The target is an NAD(P)-binding protein from Lentzea.

Target sequence: MLTRRALVIGTGLAGLATAYRLRRSDWDLVLVGGPAQCAFTRTADGLDAARRLGLRLDPDVTAVLRRSLGDSVSYRIDEVRALRPDDCGVTVTFTNGEDDWFDFVTEPDPGFDTSLALVAAEMLGDALDIFRATDEALRWWEENLRPLKGDLVESLAGHARHTW

Starting minibinder: MKLLWTIKFIVSNAMGDLDQLKQFAIDEASLHINELLPNEIGEIEIFQDDKGNAHLILRVYEKPQ

A model of the two together, with the target as the first chain:
Amino acid sequence: MLTRRALVIGTGLAGLATAYRLRRSDWDLVLVGGPAQCAFTRTADGLDAARRLGLRLDPDVTAVLRRSLGDSVSYRIDEVRALRPDDCGVTVTFTNGEDDWFDFVTEPDPGFDTSLALVAAEMLGDALDIFRATDEALRWWEENLRPLKGDLVESLAGHARHTW
Amino acid sequence: MKLLWTIKFIVSNAMGDLDQLKQFAIDEASLHINELLPNEIGEIEIFQDDKGNAHLILRVYEKPQ
Repeated sequence: MLTRRALVIGTGLAGLATAYRLRRSDWDLVLVGGPAQCAFTRTADGLDAARRLGLRLDPDVTAVLRRSLGDSVSYRIDEVRALRPDDCGVTVTFTNGEDDWFDFVTEPDPGFDTSLALVAAEMLGDALDIFRATDEALRWWEENLRPLKGDLVESLAGHARHTW
Repeated sequence: MKLLWTIKFIVSNAMGDLDQLKQFAIDEASLHINELLPNEIGEIEIFQDDKGNAHLILRVYEKPQ
């Protein structure tokens, strides 16, 4: 059985959480996105909102995830220009014209706070482990994540309207 | 010094000229270096591939006792 290859679009907390979960299922991973400095800025805003809501967070969950992933992930500072699905996977074209092929491509929502990012990543990894077909896994994942997004966003909106 | 872990980055040549690519890579590595533990030292290697992308390898070592 060949190792499955995944592209994660986004190098912030949600992308790292997704990579962390998928690595435990032996996916080969590439993360693509802009410089991490921009991702840290958005993450810092999210962490401030979580702190004001009384959620306990380690100050450096992102750094923990990066150290845990180590050299098992390739980080590409680039952007995706095109995605071309086929029967078995996705051909990705980067902005410099390079093509690569992945069994699976996902773009986690960069607006997720730490809690939702971790839950979404765990559910995605579980779905991909359970279902043979990636499109079936994604449908299950989206259906089961949708209620949690609504509940969490509604709770944060009640507290975060003063800070976002 | 004992090598603890390595992180590898590739900066696409679409991001600018070589000096800009190197700066992007250095800025990315600096974020990780700023989060090193007190007993760790980071070293950076930067090179360009045959397609013009800039590669950065950050190697993190444990300080000697």

Every structure and binding outcome here is predicted rather than measured.

Problem: Round 1 tries Glu28→Met in the binder's first helix. How does it compare with the starting design?

Solution: It is predicted to bind more weakly, so the start remains the incumbent. Glu28 hydrogen-bonds to the backbone of target Ala36 and rests against Ile77. The variant cannot be placed reliably, suggesting that in this setting methionine does not make up for the lost bond.

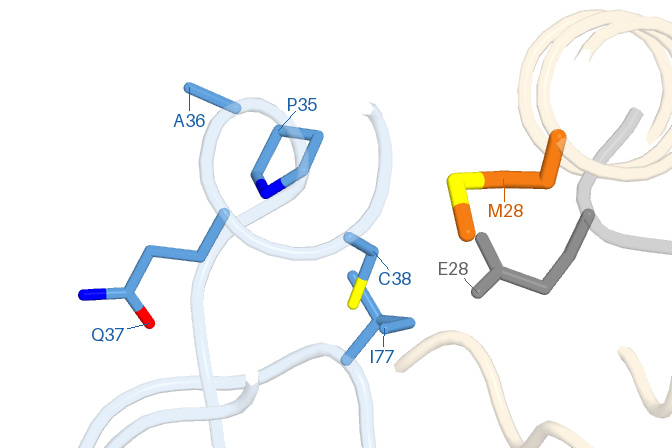
Glu28→Met near target Pro35, Ala36, Cys38 and Ile77, with the old side chain gray, the new one orange and target residues blue. Here and below, any dashes link polar atoms that lie close in one sampled model; some don't hold up in repeat predictions, and the text doesn't count them.

Problem: What does Ser12→Thr, in the loop after the binder's first strand, do in round 2?

Solution: Predicted affinity is far lower, and the mutation is dropped. Ser12 makes a backbone hydrogen bond with target Ile77 and also bonds to Asp78. Threonine keeps a hydroxyl, yet no convincing complex emerges; its extra methyl may crowd this turn.

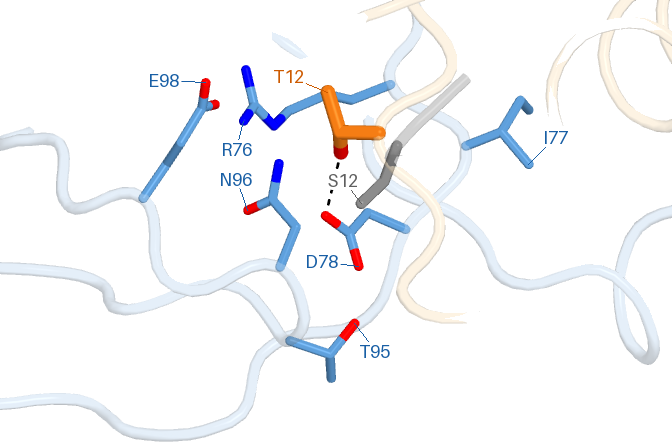
Ser12→Thr beside target Ile77, Asp78, Thr95 and Asn96.

Problem: Round 3 combines Val11→Ala + Ala14→Met, in that same strand and loop. What follows?

Solution: The pair is predicted to be very damaging and is discarded. Binder Val11 leans on target Ile77, while Ala14 fits against Thr95 and Asn96. The variant's placement is uncertain. Lost hydrophobic contact at 11 or excess bulk at 14 could be responsible.

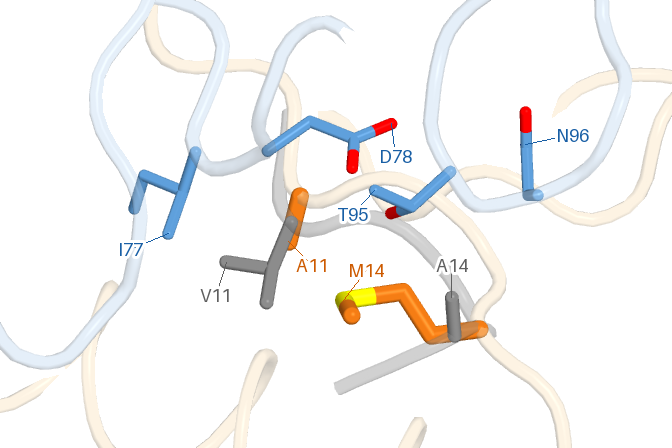
Val11→Ala + Ala14→Met with target Ile77, Asp78, Thr95 and Asn96.

Problem: How does the binder respond in round 4 to Trp5→Tyr + Thr6→Glu + His32→Phe, spanning its first strand and helix?

Solution: The modelled interface improves, and this becomes the incumbent. Trp5 lies against target Arg67, whereas Tyr5 hydrogen-bonds to it and contacts Asp71. Glu6 only grazes Asp71, which Thr6 touches more fully. Phe32 keeps the histidine's contact with target Arg66 and adds Tyr75. Binder Ile7 also gains target Gly70, and binder Leu31 gains Arg66. The new hydrogen bond and the aromatic contact are both plausible contributors, but neither is tested alone.

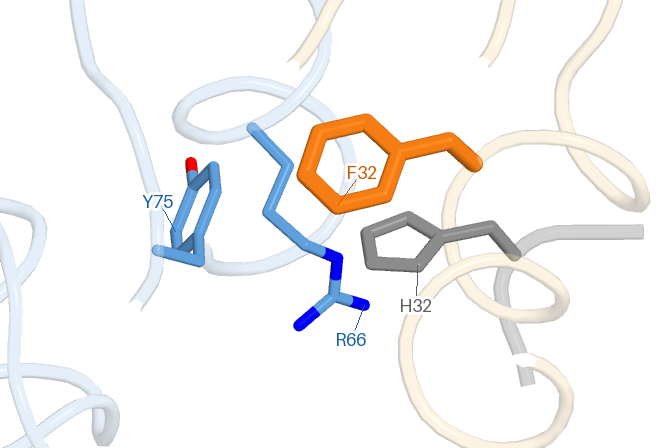
His32→Phe with target Arg66 and Tyr75.

Problem: Round 5 makes Phe24→Met + Ala25→Leu in the binder's helix. Where does that leave affinity?

Solution: The pair is expected to enhance affinity and is carried forward. Met24 retains the phenylalanine's contact with target Pro35, and Leu25 just brushes Ile77, where alanine has no consistent partner. Binder Ser12 trades its hydrogen bond to target Asp78 for one to Thr95, and binder Lys51 no longer rests against target Glu98. Flexible methionine may let the helix settle better, though these small shifts do not clearly explain the gain.

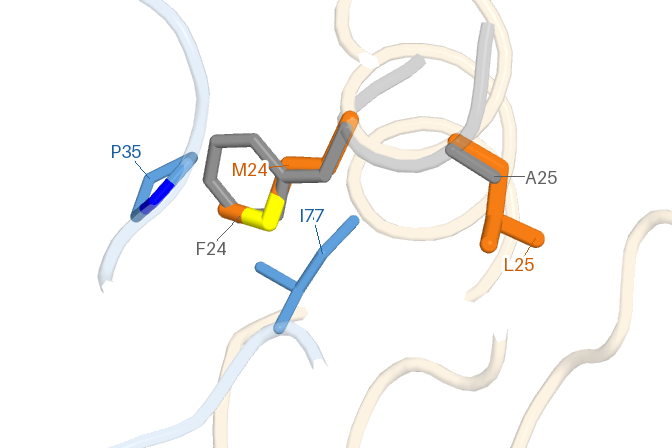
Phe24→Met + Ala25→Leu near target Pro35 and Ile77, with the old binder superimposed on the new pose.

Problem: In round 6, what comes of Phe9→Arg + Asp27→Glu + Asn53→His, in the binder's first strand, helix and third strand?

Solution: The design is predicted to bind much more weakly, so the incumbent stays. Binder Phe9 lies against target Tyr75, Asp27 skims Ala36, and Asn53 hydrogen-bonds to Asn96 and Glu98. No dependable pose is found. Putting a charge at an aromatic contact or disturbing the amide's bonds could each be costly.

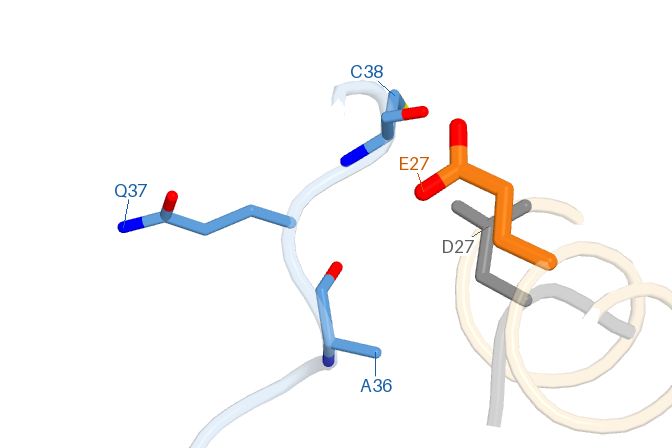
Asp27→Glu near target Ala36, Gln37 and Cys38, with the variant overlaid on the earlier design's pose.

Problem: Round 7 tests Lys8→Val in the binder's first strand. What is the effect?

Solution: The modelled interface deteriorates sharply, and lysine is kept. Lys8 pairs with target Tyr75 through backbone hydrogen bonding, which valine could also provide, and valine generally suits strands. The contacts do not explain why the variant lacks a reliable pose.

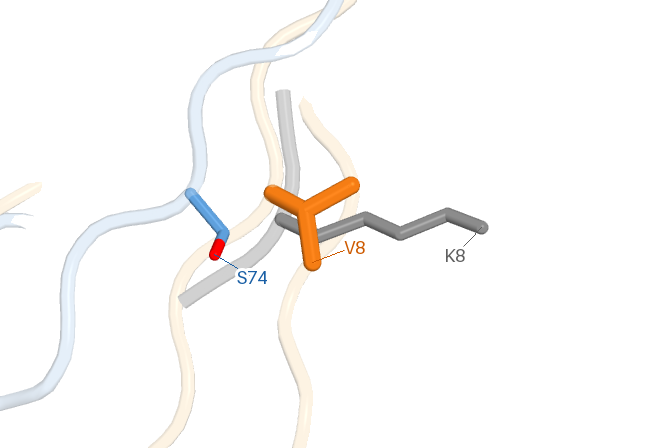
Lys8→Val next to target Ser74.

Problem: How do the binder strand mutations Phe9→Tyr + Asn53→Glu fare in round 8?

Solution: They are expected to reduce affinity greatly and are set aside. The complex is too uncertain to show new contacts. Tyrosine adds a hydroxyl to the ring that meets target Tyr75, and glutamate brings a negative charge where Asn53 bonds to target Glu98, which may repel it. As in round 6, positions 9 and 53 change together, so their effects cannot be separated.

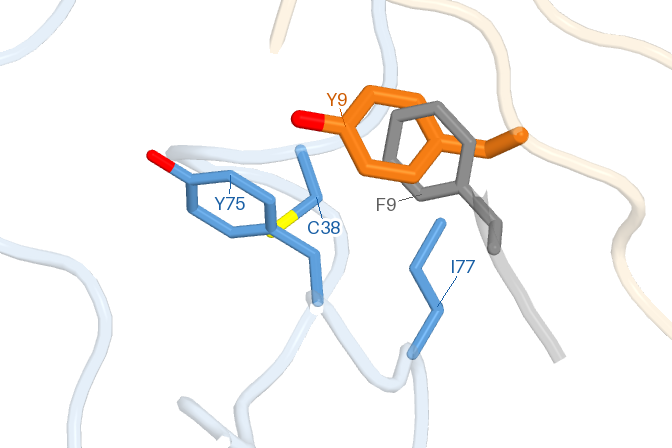
Phe9→Tyr among target Cys38, Tyr75 and Ile77.

Problem: Round 9 applies Glu28→Met to the binder as it now stands. What happens?

Solution: It is predicted to bind more tightly and becomes the incumbent. In place of glutamate's bond to target Ala36 and contact with Ile77, Met28 nestles against Cys38 and Tyr75, a patch suited to a nonpolar chain. Binder Met15 gains target Asp78 and Thr95, and binder Glu35 forms a salt bridge with target Arg66. The same mutation is unfavorable in round 1, so its value evidently depends on the changes adopted since, perhaps because they seat the helix differently.

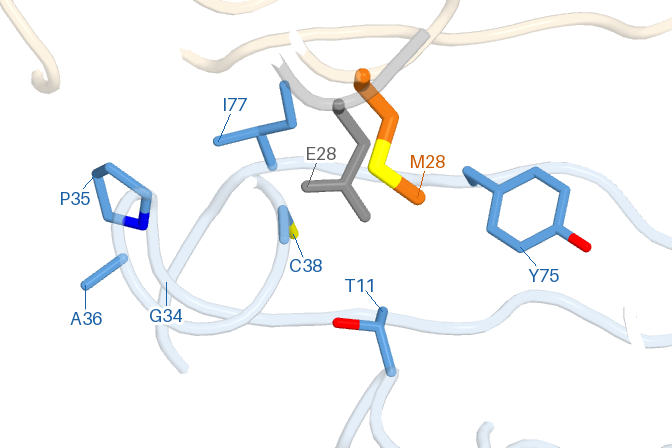
Glu28→Met with target Pro35, Ala36, Cys38, Tyr75 and Ile77.

Problem: What results from placing Tyr5→Phe + Met24→Phe in the binder's first strand and helix in round 10?

Solution: Predicted affinity falls steeply, and neither mutation is retained. Phe5 lacks the hydroxyl with which tyrosine can bond to target Arg67. Met24 now touches both target Pro35 and Ile77, where a rigid ring may fit less well. With no trustworthy pose for the variant, either explanation remains possible.

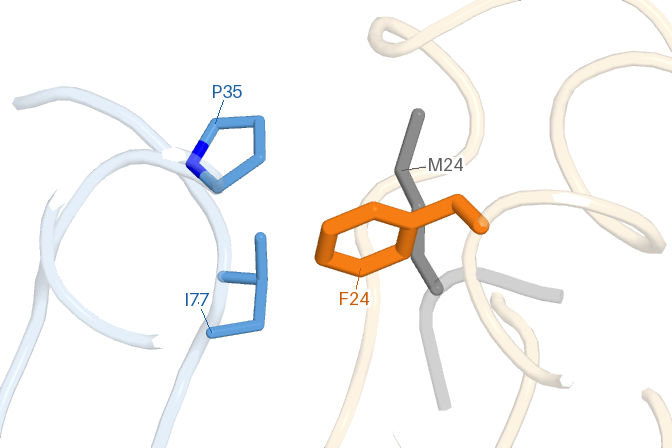
Met24→Phe beside target Pro35 and Ile77.

Problem: Round 11 pairs Glu6→Asn + Leu37→Glu, the latter in the loop after the binder's helix. How does this compare?

Solution: The combination is predicted to be strongly damaging, leaving the incumbent in place. Asn6 contacts target Asp71 more fully than glutamate does, but Glu37 scarcely reaches Arg67, against which leucine lies. The binder's strand contacts also shift: Tyr5 loses target Asp71 and leans on Arg67, Ile7 exchanges Gly70 for Arg66, and Phe9 gains Ile77. Binder Met15 loses target Thr95. Arg67 may be better served here by nonpolar contact along its side chain than by another charge.

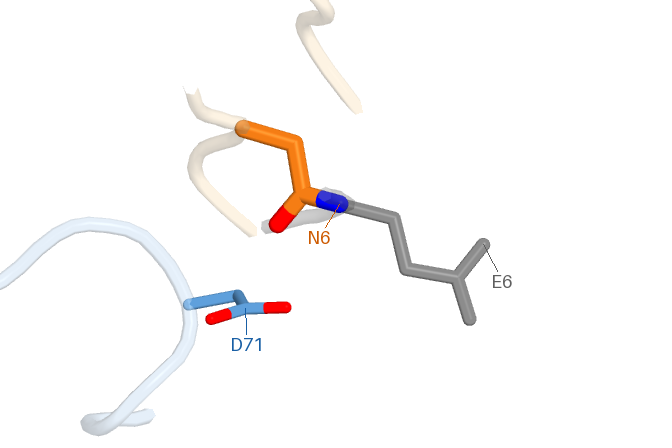
Glu6→Asn with target Asp71.

Problem: What does round 12 show for Glu40→Asn in the binder's second strand?

Solution: The variant is predicted to bind far more weakly and is rejected. Glu40 forms a salt bridge with target Arg67, which the shorter, neutral asparagine cannot reproduce. No firm binding mode emerges, and since this mutation stands alone, the bridge is probably important.

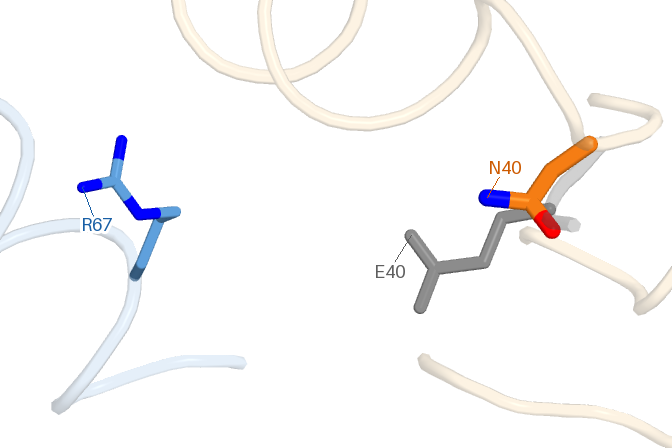
Glu40→Asn with target Arg67.

Problem: Round 13 introduces Tyr5→Lys + Leu31→Phe into the binder's first strand and helix. What is the outcome?

Solution: The modelled interface deteriorates badly, and the incumbent holds. Tyr5 bonds to target Arg67 and touches Asp71, while Leu31 sits against Thr41 and Arg66. The variant has no settled position. Lysine might be repelled by Arg67, or phenylalanine might be too bulky for leucine's place.

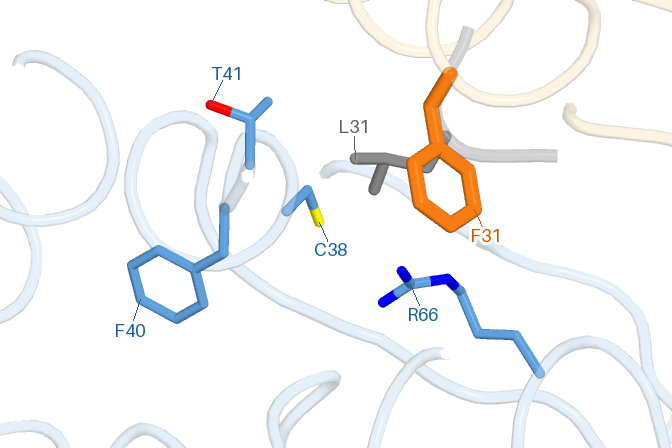
Leu31→Phe near target Cys38, Phe40, Thr41 and Arg66, with the variant overlaid on the earlier design's pose.

Problem: How does the binder do in round 14 with Val11→Met + Leu31→Gln + Glu40→Asp, across two strands and the helix?

Solution: Predicted affinity is much lower, so all three are left behind. The model cannot dock this variant with any certainty. Methionine lengthens the side chain facing target Ile77, glutamine makes the contact with Thr41 and Arg66 polar, and aspartate keeps the charge but shortens the reach toward Arg67. Any of these could contribute.

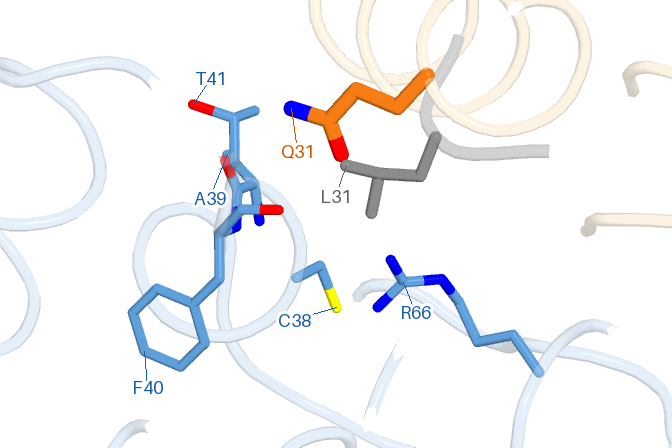
Leu31→Gln near target Cys38, Phe40, Thr41 and Arg66, with the variant superimposed on the earlier design's pose.

Problem: Round 15 places charges in the binder's loops and helix through Leu3→Lys + Met24→Glu + Leu37→Glu. What do they do?

Solution: They are expected to reduce affinity severely and are not adopted. Binder Leu3 has no lasting target contact, but Met24 covers target Pro35 and Ile77, and Leu37 lies along Arg67. The variant's pose is unreliable. Carboxylates may be poor substitutes at those nonpolar contacts, consistent with round 11.

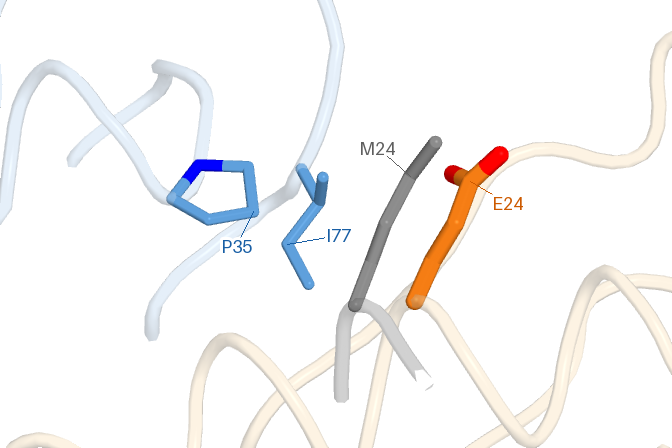
Met24→Glu with target Pro35 and Ile77.

Problem: What is the effect in round 16 of Ile10→Gln + Leu25→Ile + Phe32→Asp, in the binder's first strand and helix?

Solution: The design is predicted to bind much more weakly, and the incumbent is unchanged. Gln10 keeps the backbone bonds to target Tyr75 and Ile77 and adds a hydrogen bond to Glu98, but gives up isoleucine's contact with Arg76. Ile25 loses leucine's faint touch on Ile77. Asp32 forms a salt bridge with target Arg66 and meets Ala63, but abandons Tyr75. Binder Tyr5 moves from target Asp71 toward Arg67 and Gly70, and binder Ile7 gains Arg66. Binder Asn13 loses its bond to target Asn96, and binder Met15 loses Thr95. The new polar pairings apparently fail to repay these losses.

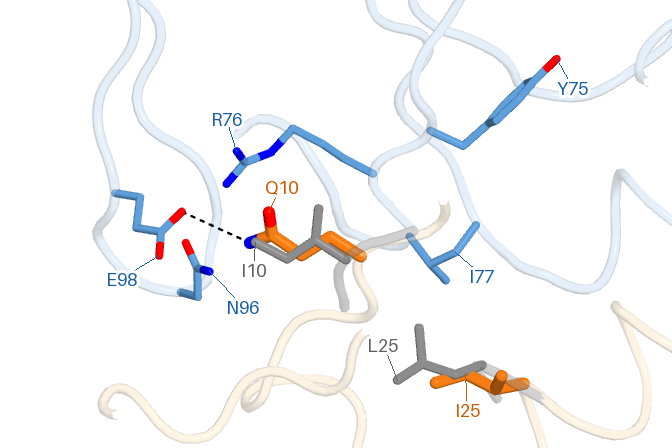
Ile10→Gln + Leu25→Ile with target Tyr75, Arg76, Ile77 and Glu98.

The best design is the round 9 incumbent, carrying Trp5→Tyr + Thr6→Glu + Phe24→Met + Ala25→Leu + Glu28→Met + His32→Phe. Its interface is modelled with confidence, and its predicted affinity is far higher than that of the start.

Final sequence: MKLLYEIKFIVSNAMGDLDQLKQMLIDMASLFINELLPNEIGEIEIFQDDKGNAHLILRVYEKPQ

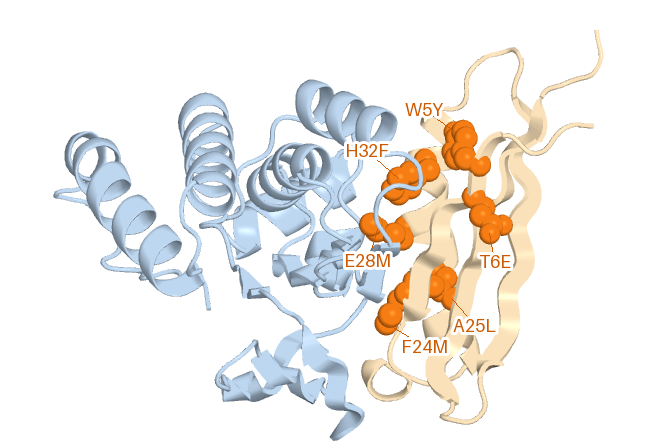
The whole final complex, with the target pale blue, the binder pale orange and side chains that differ from the start as orange spheres.

The predictions favor a binder that pairs its backbone with the target's strand at Tyr75 and Ile77, through binder Lys8, Ile10 and Ser12. Nonpolar side chains surround that pairing: binder Ile7, Phe9, Met28 and Phe32 meet target Tyr75, while binder Val11 and Met24 meet target Ile77. The flexible Met24 and Met28 also reach target Pro35 and Cys38, respectively, although Met28 is favored only after the earlier changes.

The target's arginines appear to want both nonpolar and polar partners. Arg66 takes binder Leu31 and Phe32 plus a salt bridge from Glu35, and Arg67 takes binder Leu37, a hydrogen bond from Tyr5 and a salt bridge from Glu40. At the other end, the amides of binder Asn13 and Asn53 bond to target Asn96, with Asn53 also reaching Glu98.

Single mutations argue against valine at binder position 8, threonine at 12 and asparagine at 40. Less directly, the combined mutations suggest avoiding charges at 9, 24, 32 and 37, size changes at 11 and 14, and replacements for Tyr5, Leu31 or Asn53.